# Designing an antibody against an iron-molybdenum cofactor biosynthesis protein

An arginine, long and positively charged, sits between two methionines on a helix of our target, with a pair of glutamates farther along. The target is a dinitrogenase iron-molybdenum cofactor biosynthesis protein from Bacillota, or possibly one domain of it, and the binder is an antibody Fv. All structures and outcomes here are model predictions, so experiments might tell a different story.

Target sequence: MKIAVNYDNGNIFQHFGSTKQFKLYEVENQKVVSTRLLDANPQGHATLAVQLIDEKVNVVICGTLGMRMLNLLEEGGIEVCGNVEGSCDQAVEAYLEGNLQYSKEAHACSCSH

Starting antibody: VH: EVQLVESGGGLVQPDGSLRLSCAVSGYTLDGDDQFNWIRQTPGKGLEWVASVFGEVVKFYNPSVKGRITISRDGSKNTFYLQMNSLRAEDTAVYYCAKAEIYDYVDVADVWGQGTLVTVSS VL: DIQLTQSPSSLSASVGDRVTITCRASKSLIINGKNYLNWYQQKPGRAPKLLIYAASSLQSGVPSRFSGSGSGTHFTLTISSLQPEDFATYYCQQEQVTSTTFGQGTKVEIK

Here is the predicted structure of the unmutated complex.
């Protein structure tokens, strides 16, 4: 299982479409077995969802995201754990324990940013 | 308000090429927009052809893969559909449409009036 | 590839009649609890007009006599009291960001 987190110096980067890096976690038997940083496509926006789909990501843990980003990720088969703040590593551990608090609420208008 | 105007349709021979344009007014193109080409024939109804998000993320109906390319010219606020190796089955009215987001779904809600492409010998 | 089949292909009805059109999908249209199905009205020589999105949500400016229902693979468009201006062809559409499919259409004729 592969989990991606929008990454900013150990913490979850909040604006999905402007993400500069992802931290990828390989998970086996409910345990993280390796991690790596992935540079986000500099074009951002919809290219980021395509990038995660191509990386065969199963779950993304993220902050705020637009409706189009949410739809593209979900249509690509990625489970979205949105509106999460704090440490990337702690969020992944909470997810694996079934204790992560998240929502799929997305802002309605991507035209605002 | 956003308006879309298609142009570039006409009569073309089989195996020919044609470039359709969709001029956008009342809105400035950006990297988050989704635009679509949808065509309609009297016998087959509405058929999705292609979509583009911003400039580079593109999806195509398998039926047109390899013959049709969607693109954008941001300096002219215009989308294009380049059609090559045209066949009789490509005869249709071609619409461009902009998606809007309602209740977490993308929906083609703003449509142009269409441009007719006729492929005949 | 998702196929949508509408029923009936055409119908004739009188003003004031209740009209029901069905749309069946070859697989479930539910993604994360939402039905990705829309309904469009198209009059001759005009572009399609959005009526219903997400199976049951009425688009702004559409008369309340139009309603949508159903989930998964079975969906219905209902016109509760048919008006003369409602003669048109109606299409269901599965609209996902990566692919889109339309039903074959249902022509509604007014007697």
């Amino acid at each position: 299982m592969k989990i991606a987190v929008n990454y900013d110096n150990g913490n979850i980067f909040q604006h999905f479409g402007s993400t500069k890096q992802f931290k990828l976690y390989e998970v086996e038997n409910q345990k993280v077995v390796s991690t790596r940083l992935l540079d986000a496509n500099p074009q951002g926006h919809a290219t980021l969802a395509v990038q995660l789909i191509d990386e065969k990501v199963n779950v993304v843990i993220c902050g705020t995201l637009g409706m189009r980003m949410l739809n593209l990720l979900e249509e690509g088969g990625i489970e979205v754990c949105g509106n999460v703040e704090g440490s990337c590593d702690q969020a992944v551990e909470a997810y694996l324990e079934g204790n992560l608090q998240y929502s799929k609420e997305a802002h309605a208008c991507s035209c605002s940013h | 308000e956003v308006q879309l105007v298609e142009s570039g349709g006409g009569l073309v021979q089989p195996d020919g090429s044609l470039r359709l344009s969709c001029a956008v007014s009342g809105y400035t193109l950006d990297g988050d927009d989704q635009f679509n080409w949808i065509r309609q024939t009297p016998g087959k109804g509405l058929e999705w052809v292609a979509s583009v998000f911003g400039e580079v993320v593109k999806f195509y109906n398998p039926s047109v893969k390899g013959r049709i390319t969607i693109s954008r010219d941001g300096s002219k606020n215009t989308f294009y559909l380049q059609m090559n190796s045209l066949r009789a089955e490509d005869t249709a009215v071609y619409y461009c449409a902009k998606a809007e987001i309602y209740d977490y779904v993308d929906v083609a809600d703003v449509w142009g009036q269409g441009t007719l492409v006729t492929v005949s010998s | 590839d998702i196929q949508l089949t509408q029923s009936p292909s055409s119908l004739s009805a009188s003003v004031g009649d209740r009209v029901t059109i069905t749309c069946r999908a070859s697989k479930s249209l539910i993604i994360n609890g939402k039905n990705y199905l829309n309904w469009y009205q198209q009059k001759p020589g005009r572009a399609p007009k959005l009526l219903i999105y997400a199976a049951s949500s009425l688009q702004s400016g559409v008369p309340s006599r139009f309603s949508g229902s159903g989930s998964g693979t079975h969906f219905t468009l209902t016109i509760s009291s048919l008006q003369p201006e409602d003669f048109a062809t109606y299409y269901c559409q599965q609209e996902q960001v990566t692919s889109t499919t339309f039903g074959q259409g249902t022509k509604v004729e007014i007697k």

Antibody residues are marked VH or VL and numbered sequentially along each chain; unmarked residues belong to the target. At the outset, VH grips Met67, Arg68 and the stretch from Gln43 to Val50, while VL covers Leu72, Glu74 and Glu75. Each step is compared with the current lead, the best design so far.

1. What does methionine do in place of VH Phe59, a CDR-H2 residue with no steady hold on the target? The replacement is predicted to be harmful, and the starting design stays. The complex no longer takes a reliable shape, so contacts cannot explain why. Perhaps the rigid ring supports its loop better than a flexible chain does.

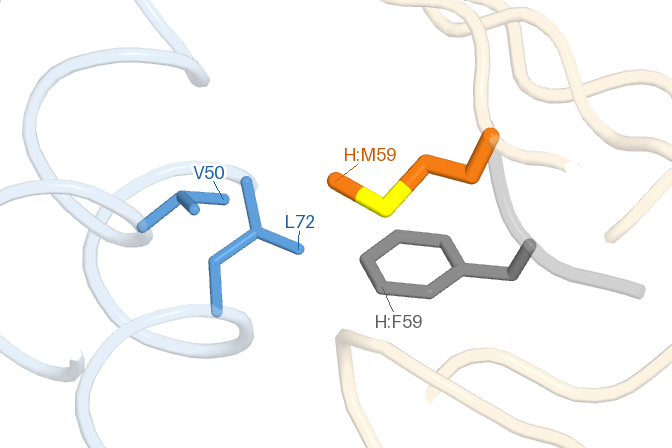
Methionine in place of VH Phe59 near Val50 and Leu72, with the old side chain gray, the new one orange and target residues blue. Throughout, dashed lines are the polar contacts of just the one model drawn; the text counts only contacts that most of the models share.

2. How about asparagine in place of VH Asp32, with valine in place of VH Ala99? The aspartate, in CDR-H1, rests against His45 and makes a backbone hydrogen bond with Arg68, which the CDR-H3 alanine only grazes. Predicted affinity probably falls, and the pair is dropped. The binding arrangement is uncertain, leaving either lost charge or added bulk near the arginine as a possible cause.

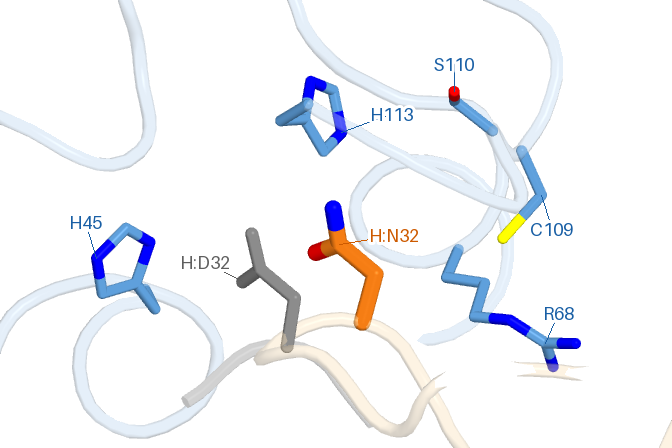
Asparagine in place of VH Asp32, shown with His45, Arg68 and Ser110.

3. Can the interface use glutamate in place of VH Gln34 and glutamine in place of VH Val105? The old residues, in CDR-H1 and CDR-H3, just brush Arg68 and Asn71 respectively. Together the replacements are expected to hurt, so neither is kept. With no dependable picture of the complex, their effects cannot be explained or separated.

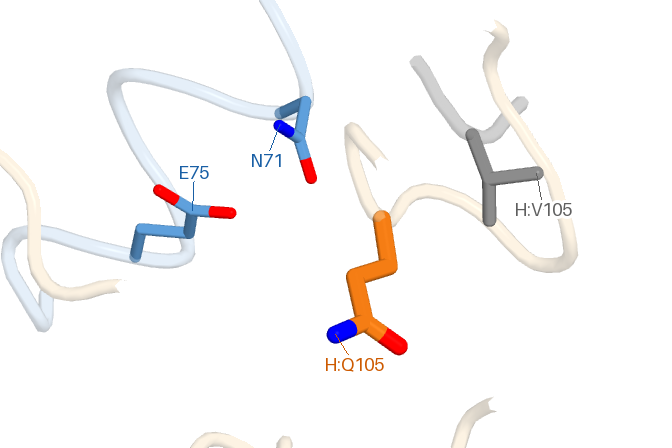
Glutamine in place of VH Val105, beside Asn71 and Glu75.

4. What happens with arginine in place of VL Tyr36? This CDR-L1 tyrosine makes only faint contact with Asn71, Glu74 and Glu75. Predicted binding is stronger, and the variant becomes the current lead. The arginine hydrogen-bonds to Asn71 and forms a salt bridge with Glu75, while VH Tyr104 gains a hydrogen bond to the backbone of Ala106. A long, positive side chain seems well suited to this polar, acidic patch.

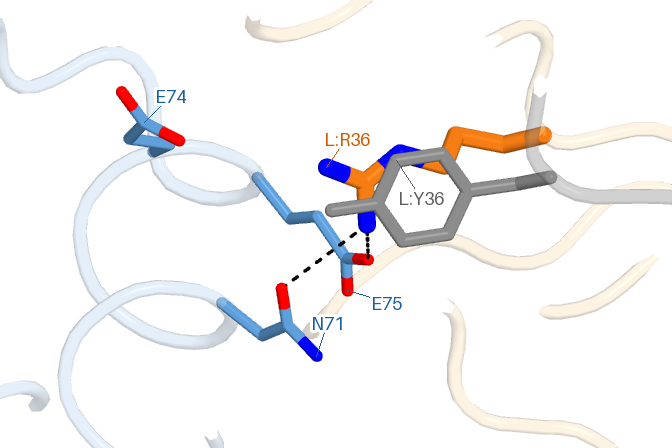
Arginine in place of VL Tyr36, with Asn71, Glu74 and Glu75.

5. What comes of histidine in place of VL Asn32, plus phenylalanine in place of VL Gln96? The CDR-L1 asparagine lies against Glu74 and hydrogen-bonds to it and Lys104; the CDR-L3 glutamine hardly reaches Glu75. The pair is predicted to boost binding, and both are carried forward. Histidine nestles against Leu70, Glu74 and Lys104, hydrogen-bonding to Glu74 and the Lys104 backbone, while phenylalanine leans on Glu75. VH Gln34 and VL Val97 also settle against Arg68. Broader packing may outweigh the loss of VL Arg36's salt bridge, though neither ring can take sole credit.

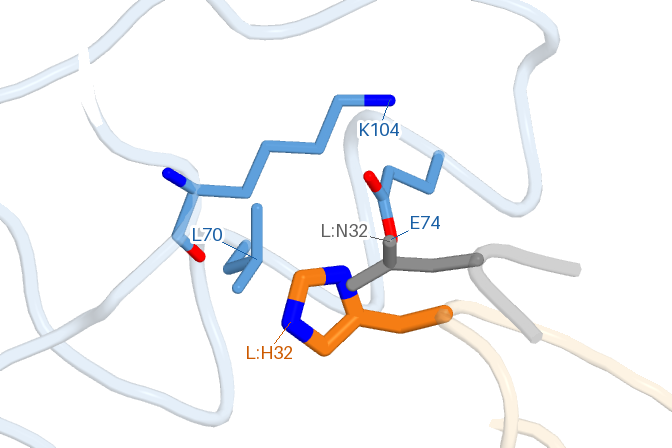
Histidine in place of VL Asn32, among Leu70, Glu74 and Lys104.

6. How does glutamate in place of VH Gln34 fare alongside isoleucine in place of VL Thr98? The glutamine now lies against Arg68, and the CDR-L3 threonine hydrogen-bonds to Glu75 through both backbone and side chain. Predicted affinity falls sharply, and the current lead stands. Glutamate forms a salt bridge with Arg68, but isoleucine merely rests on Glu75, with both hydrogen bonds gone. That loss is a plausible cause, although this glutamate also appeared in the unfavorable step 3.

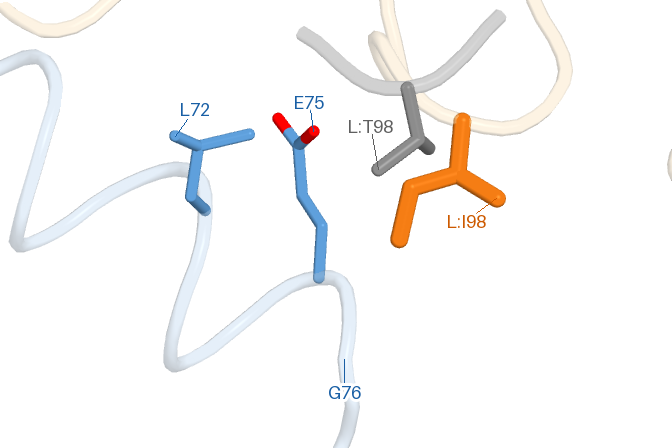
Isoleucine in place of VL Thr98, near Leu72, Glu75 and Gly76.

7. Would Glu75 prefer lysine in place of VL Phe96, the ring lying against it? Predicted binding is weaker, so phenylalanine stays. Lysine touches Glu75 without forming a salt bridge, and elsewhere VH Phe53 lets go of Leu72 and VH Gln34 of Arg68. Opposite charge alone apparently cannot make up for the ring's broad surface.

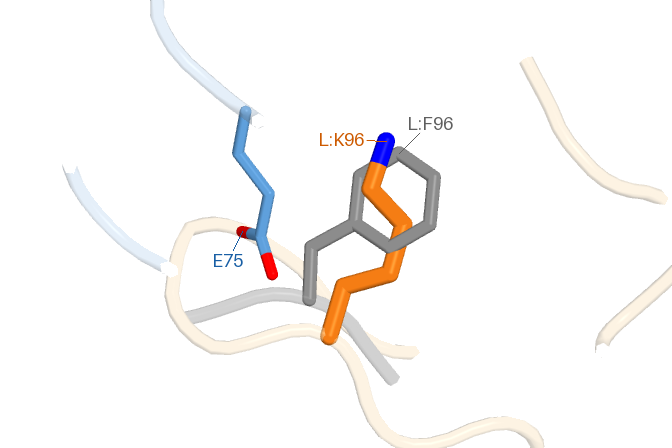
Lysine in place of VL Phe96, next to Glu75.

8. What about threonine in place of VH Asp33 and isoleucine in place of VH Glu100? These acids, in CDR-H1 and CDR-H3, both skim Arg68. The combination is predicted to diminish binding greatly and is discarded. Threonine still only skims the arginine, isoleucine finds no steady partner, and contacts with Val50 and Lys104 slip elsewhere. The acids may attract Arg68 from a distance or help shape their loops.

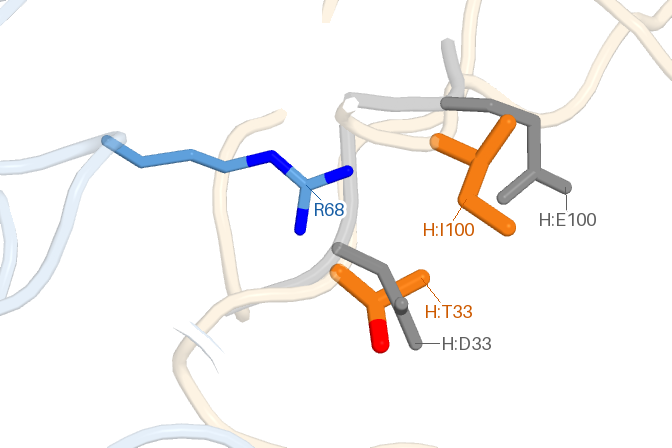
Threonine in place of VH Asp33 and isoleucine in place of VH Glu100, around Arg68.

9. Does it matter if glutamate stands in place of VH Asp32, whose backbone hydrogen-bonds to Arg68? The replacement is predicted to be harmless but no real gain, so aspartate remains. Glutamate preserves that bond and adds one to His45. Keeping the charge and backbone contact may matter more than side-chain length.

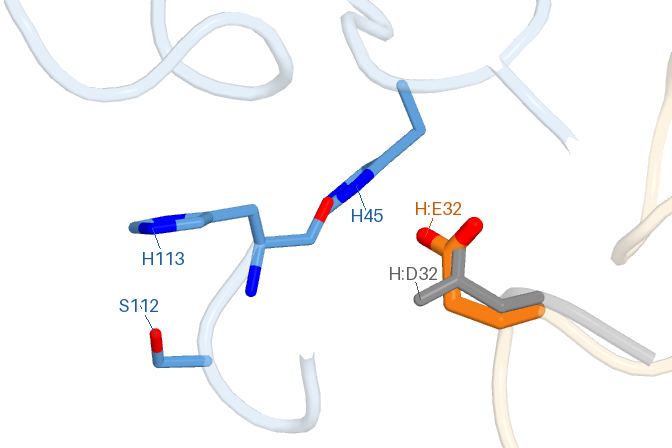
Glutamate in place of VH Asp32, with His45, Ser112 and His113.

10. How does asparagine perform in place of VL Phe96, which presses on Glu75? It is expected to hurt considerably and is not adopted. Asparagine touches and hydrogen-bonds to Glu75, but VH Phe53 loses Leu72, and VH Tyr104 loses Leu70 and Asn71. As with lysine, contacts loosen elsewhere, suggesting that the ring helps seat the wider interface.

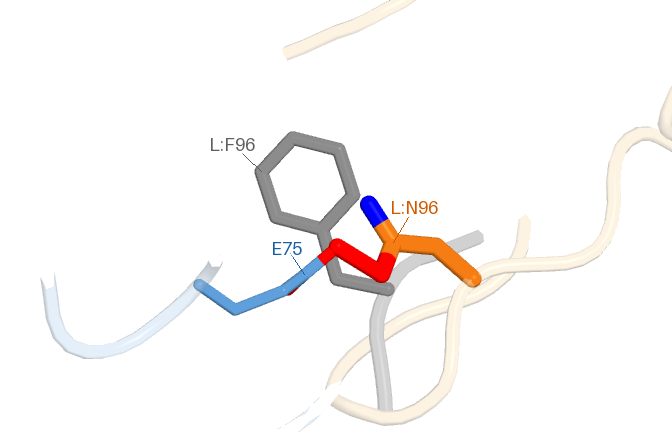
Asparagine in place of VL Phe96, beside Glu75.

11. What follows from aspartate in place of VL Thr98, a hydrogen-bonding partner of Glu75? Predicted binding is far weaker, and the current lead is unchanged. No trustworthy arrangement emerges, but the chemistry suggests a reason: aspartate trades a hydroxyl donor for a negative charge facing another negative charge.

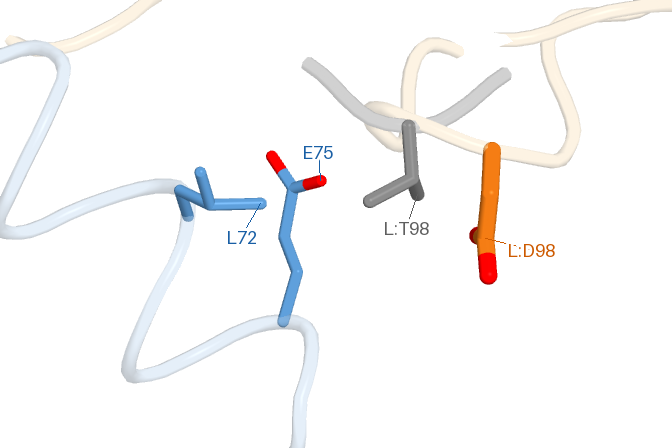
Aspartate in place of VL Thr98, with the variant laid onto the earlier design's pose near Leu72 and Glu75.

12. And serine in place of VL Thr98, with its backbone and side-chain bonds to Glu75? Predicted affinity rises, making this the current lead. Both hydrogen bonds survive, and VH Phe59 now meets Leu72, although VH Val56 leaves Gln43. Serine keeps the hydroxyl that isoleucine and aspartate lack, and shedding a methyl group may allow a closer fit.

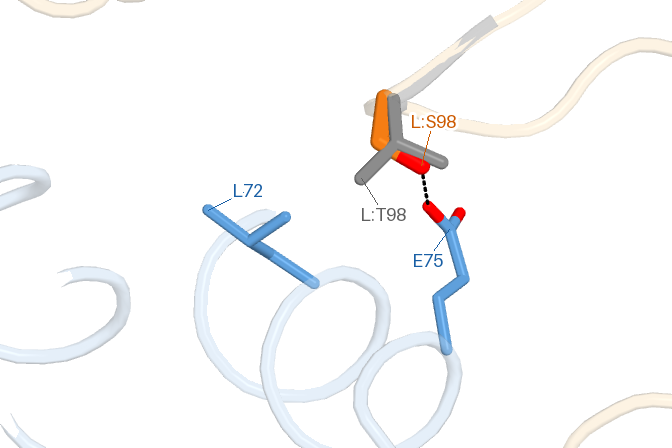
Serine in place of VL Thr98, with Leu72 and Glu75.

13. What is the effect of leucine in place of VH Phe59 and phenylalanine in place of VL Val97? Both old residues touch Leu72; the CDR-L3 valine also meets Arg68 and Glu75, bonding to the latter through its backbone. The pair is predicted to be very harmful and is set aside. The new ring reaches Val50 and Ile53 but loses the valine's Arg68 contact, leucine holds nothing steadily, and VH Phe53 comes off Arg68. Either replacement could be responsible, though step 1 also favors keeping VH Phe59.

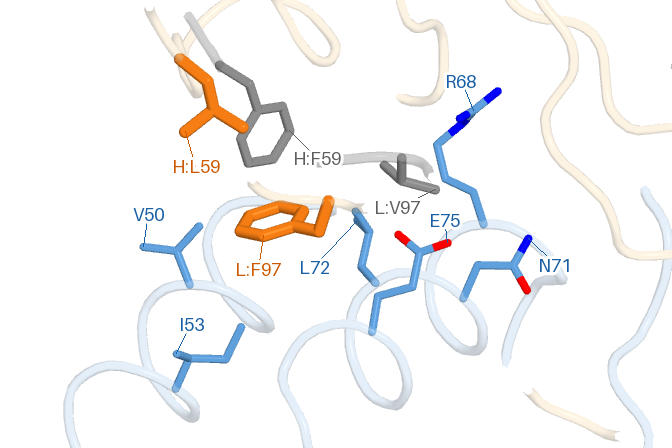
Phenylalanine in place of VL Val97 and leucine in place of VH Phe59, with Val50, Ile53, Arg68, Leu72 and Glu75.

14. What does CDR-H1 make of aspartate in place of VH Gly31 and tyrosine in place of VH Gln34? The glycine has no lasting target contact, while the glutamine lies against Arg68. The pair is predicted to be helpful, and both are kept. Aspartate touches and hydrogen-bonds to His45, tyrosine rests on Arg68, and VH Val56 regains Gln43. A new polar anchor and an aromatic face beside the arginine could each contribute.

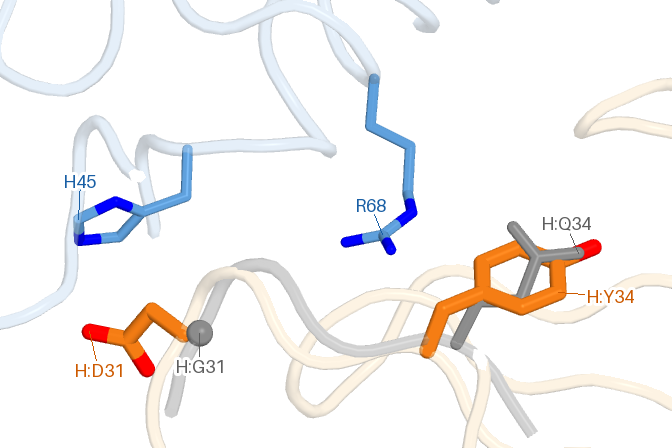
Tyrosine in place of VH Gln34 and aspartate in place of VH Gly31, with His45 and Arg68.

The best design overall combines steps 4, 5, 12 and 14. Its predicted binding is far stronger than the starting antibody's, and its interface is modelled with confidence.

Final antibody: VH: EVQLVESGGGLVQPDGSLRLSCAVSGYTLDDDDYFNWIRQTPGKGLEWVASVFGEVVKFYNPSVKGRITISRDGSKNTFYLQMNSLRAEDTAVYYCAKAEIYDYVDVADVWGQGTLVTVSS VL: DIQLTQSPSSLSASVGDRVTITCRASKSLIIHGKNRLNWYQQKPGRAPKLLIYAASSLQSGVPSRFSGSGSGTHFTLTISSLQPEDFATYYCQQEFVSSTTFGQGTKVEIK

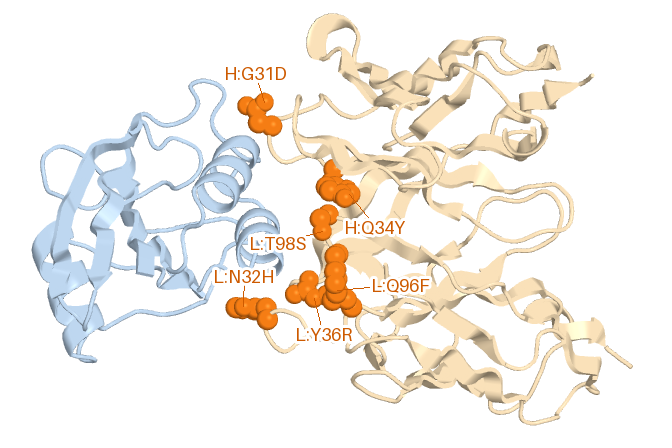
The whole final complex, with the target pale blue, the antibody pale orange and side chains that differ from the start as orange spheres.

What does this target want? Around Arg68, the predictions favor acids and packing surfaces: VH Asp106 supplies the salt bridge, VH Asp32 a backbone bond, and VH Tyr34, Phe53 and Ile101 the packing. VH Asp31 engages neighboring His45, while VH Val57, Phe59 and Tyr104 cover nonpolar residues including Val50, Leu72 and Met67.

At Glu75, they favor a small hydroxyl side chain at VL 98 and an aromatic ring at VL 96, with VL Val97 between them. Nearby, VL Arg36 donates a hydrogen bond to Asn71, and VL His32 both packs and bonds at Glu74 and Lys104.

The predictions argue against an acid at VL 98, lysine or asparagine at VL 96, and giving up the ring of VH Phe59. Evidence from paired replacements also cautions against glutamate at VH 34, isoleucine at VL 98, extra bulk at VL 97 and removing the acids around Arg68. A new salt bridge or hydrogen bond is not enough when surrounding contacts are lost.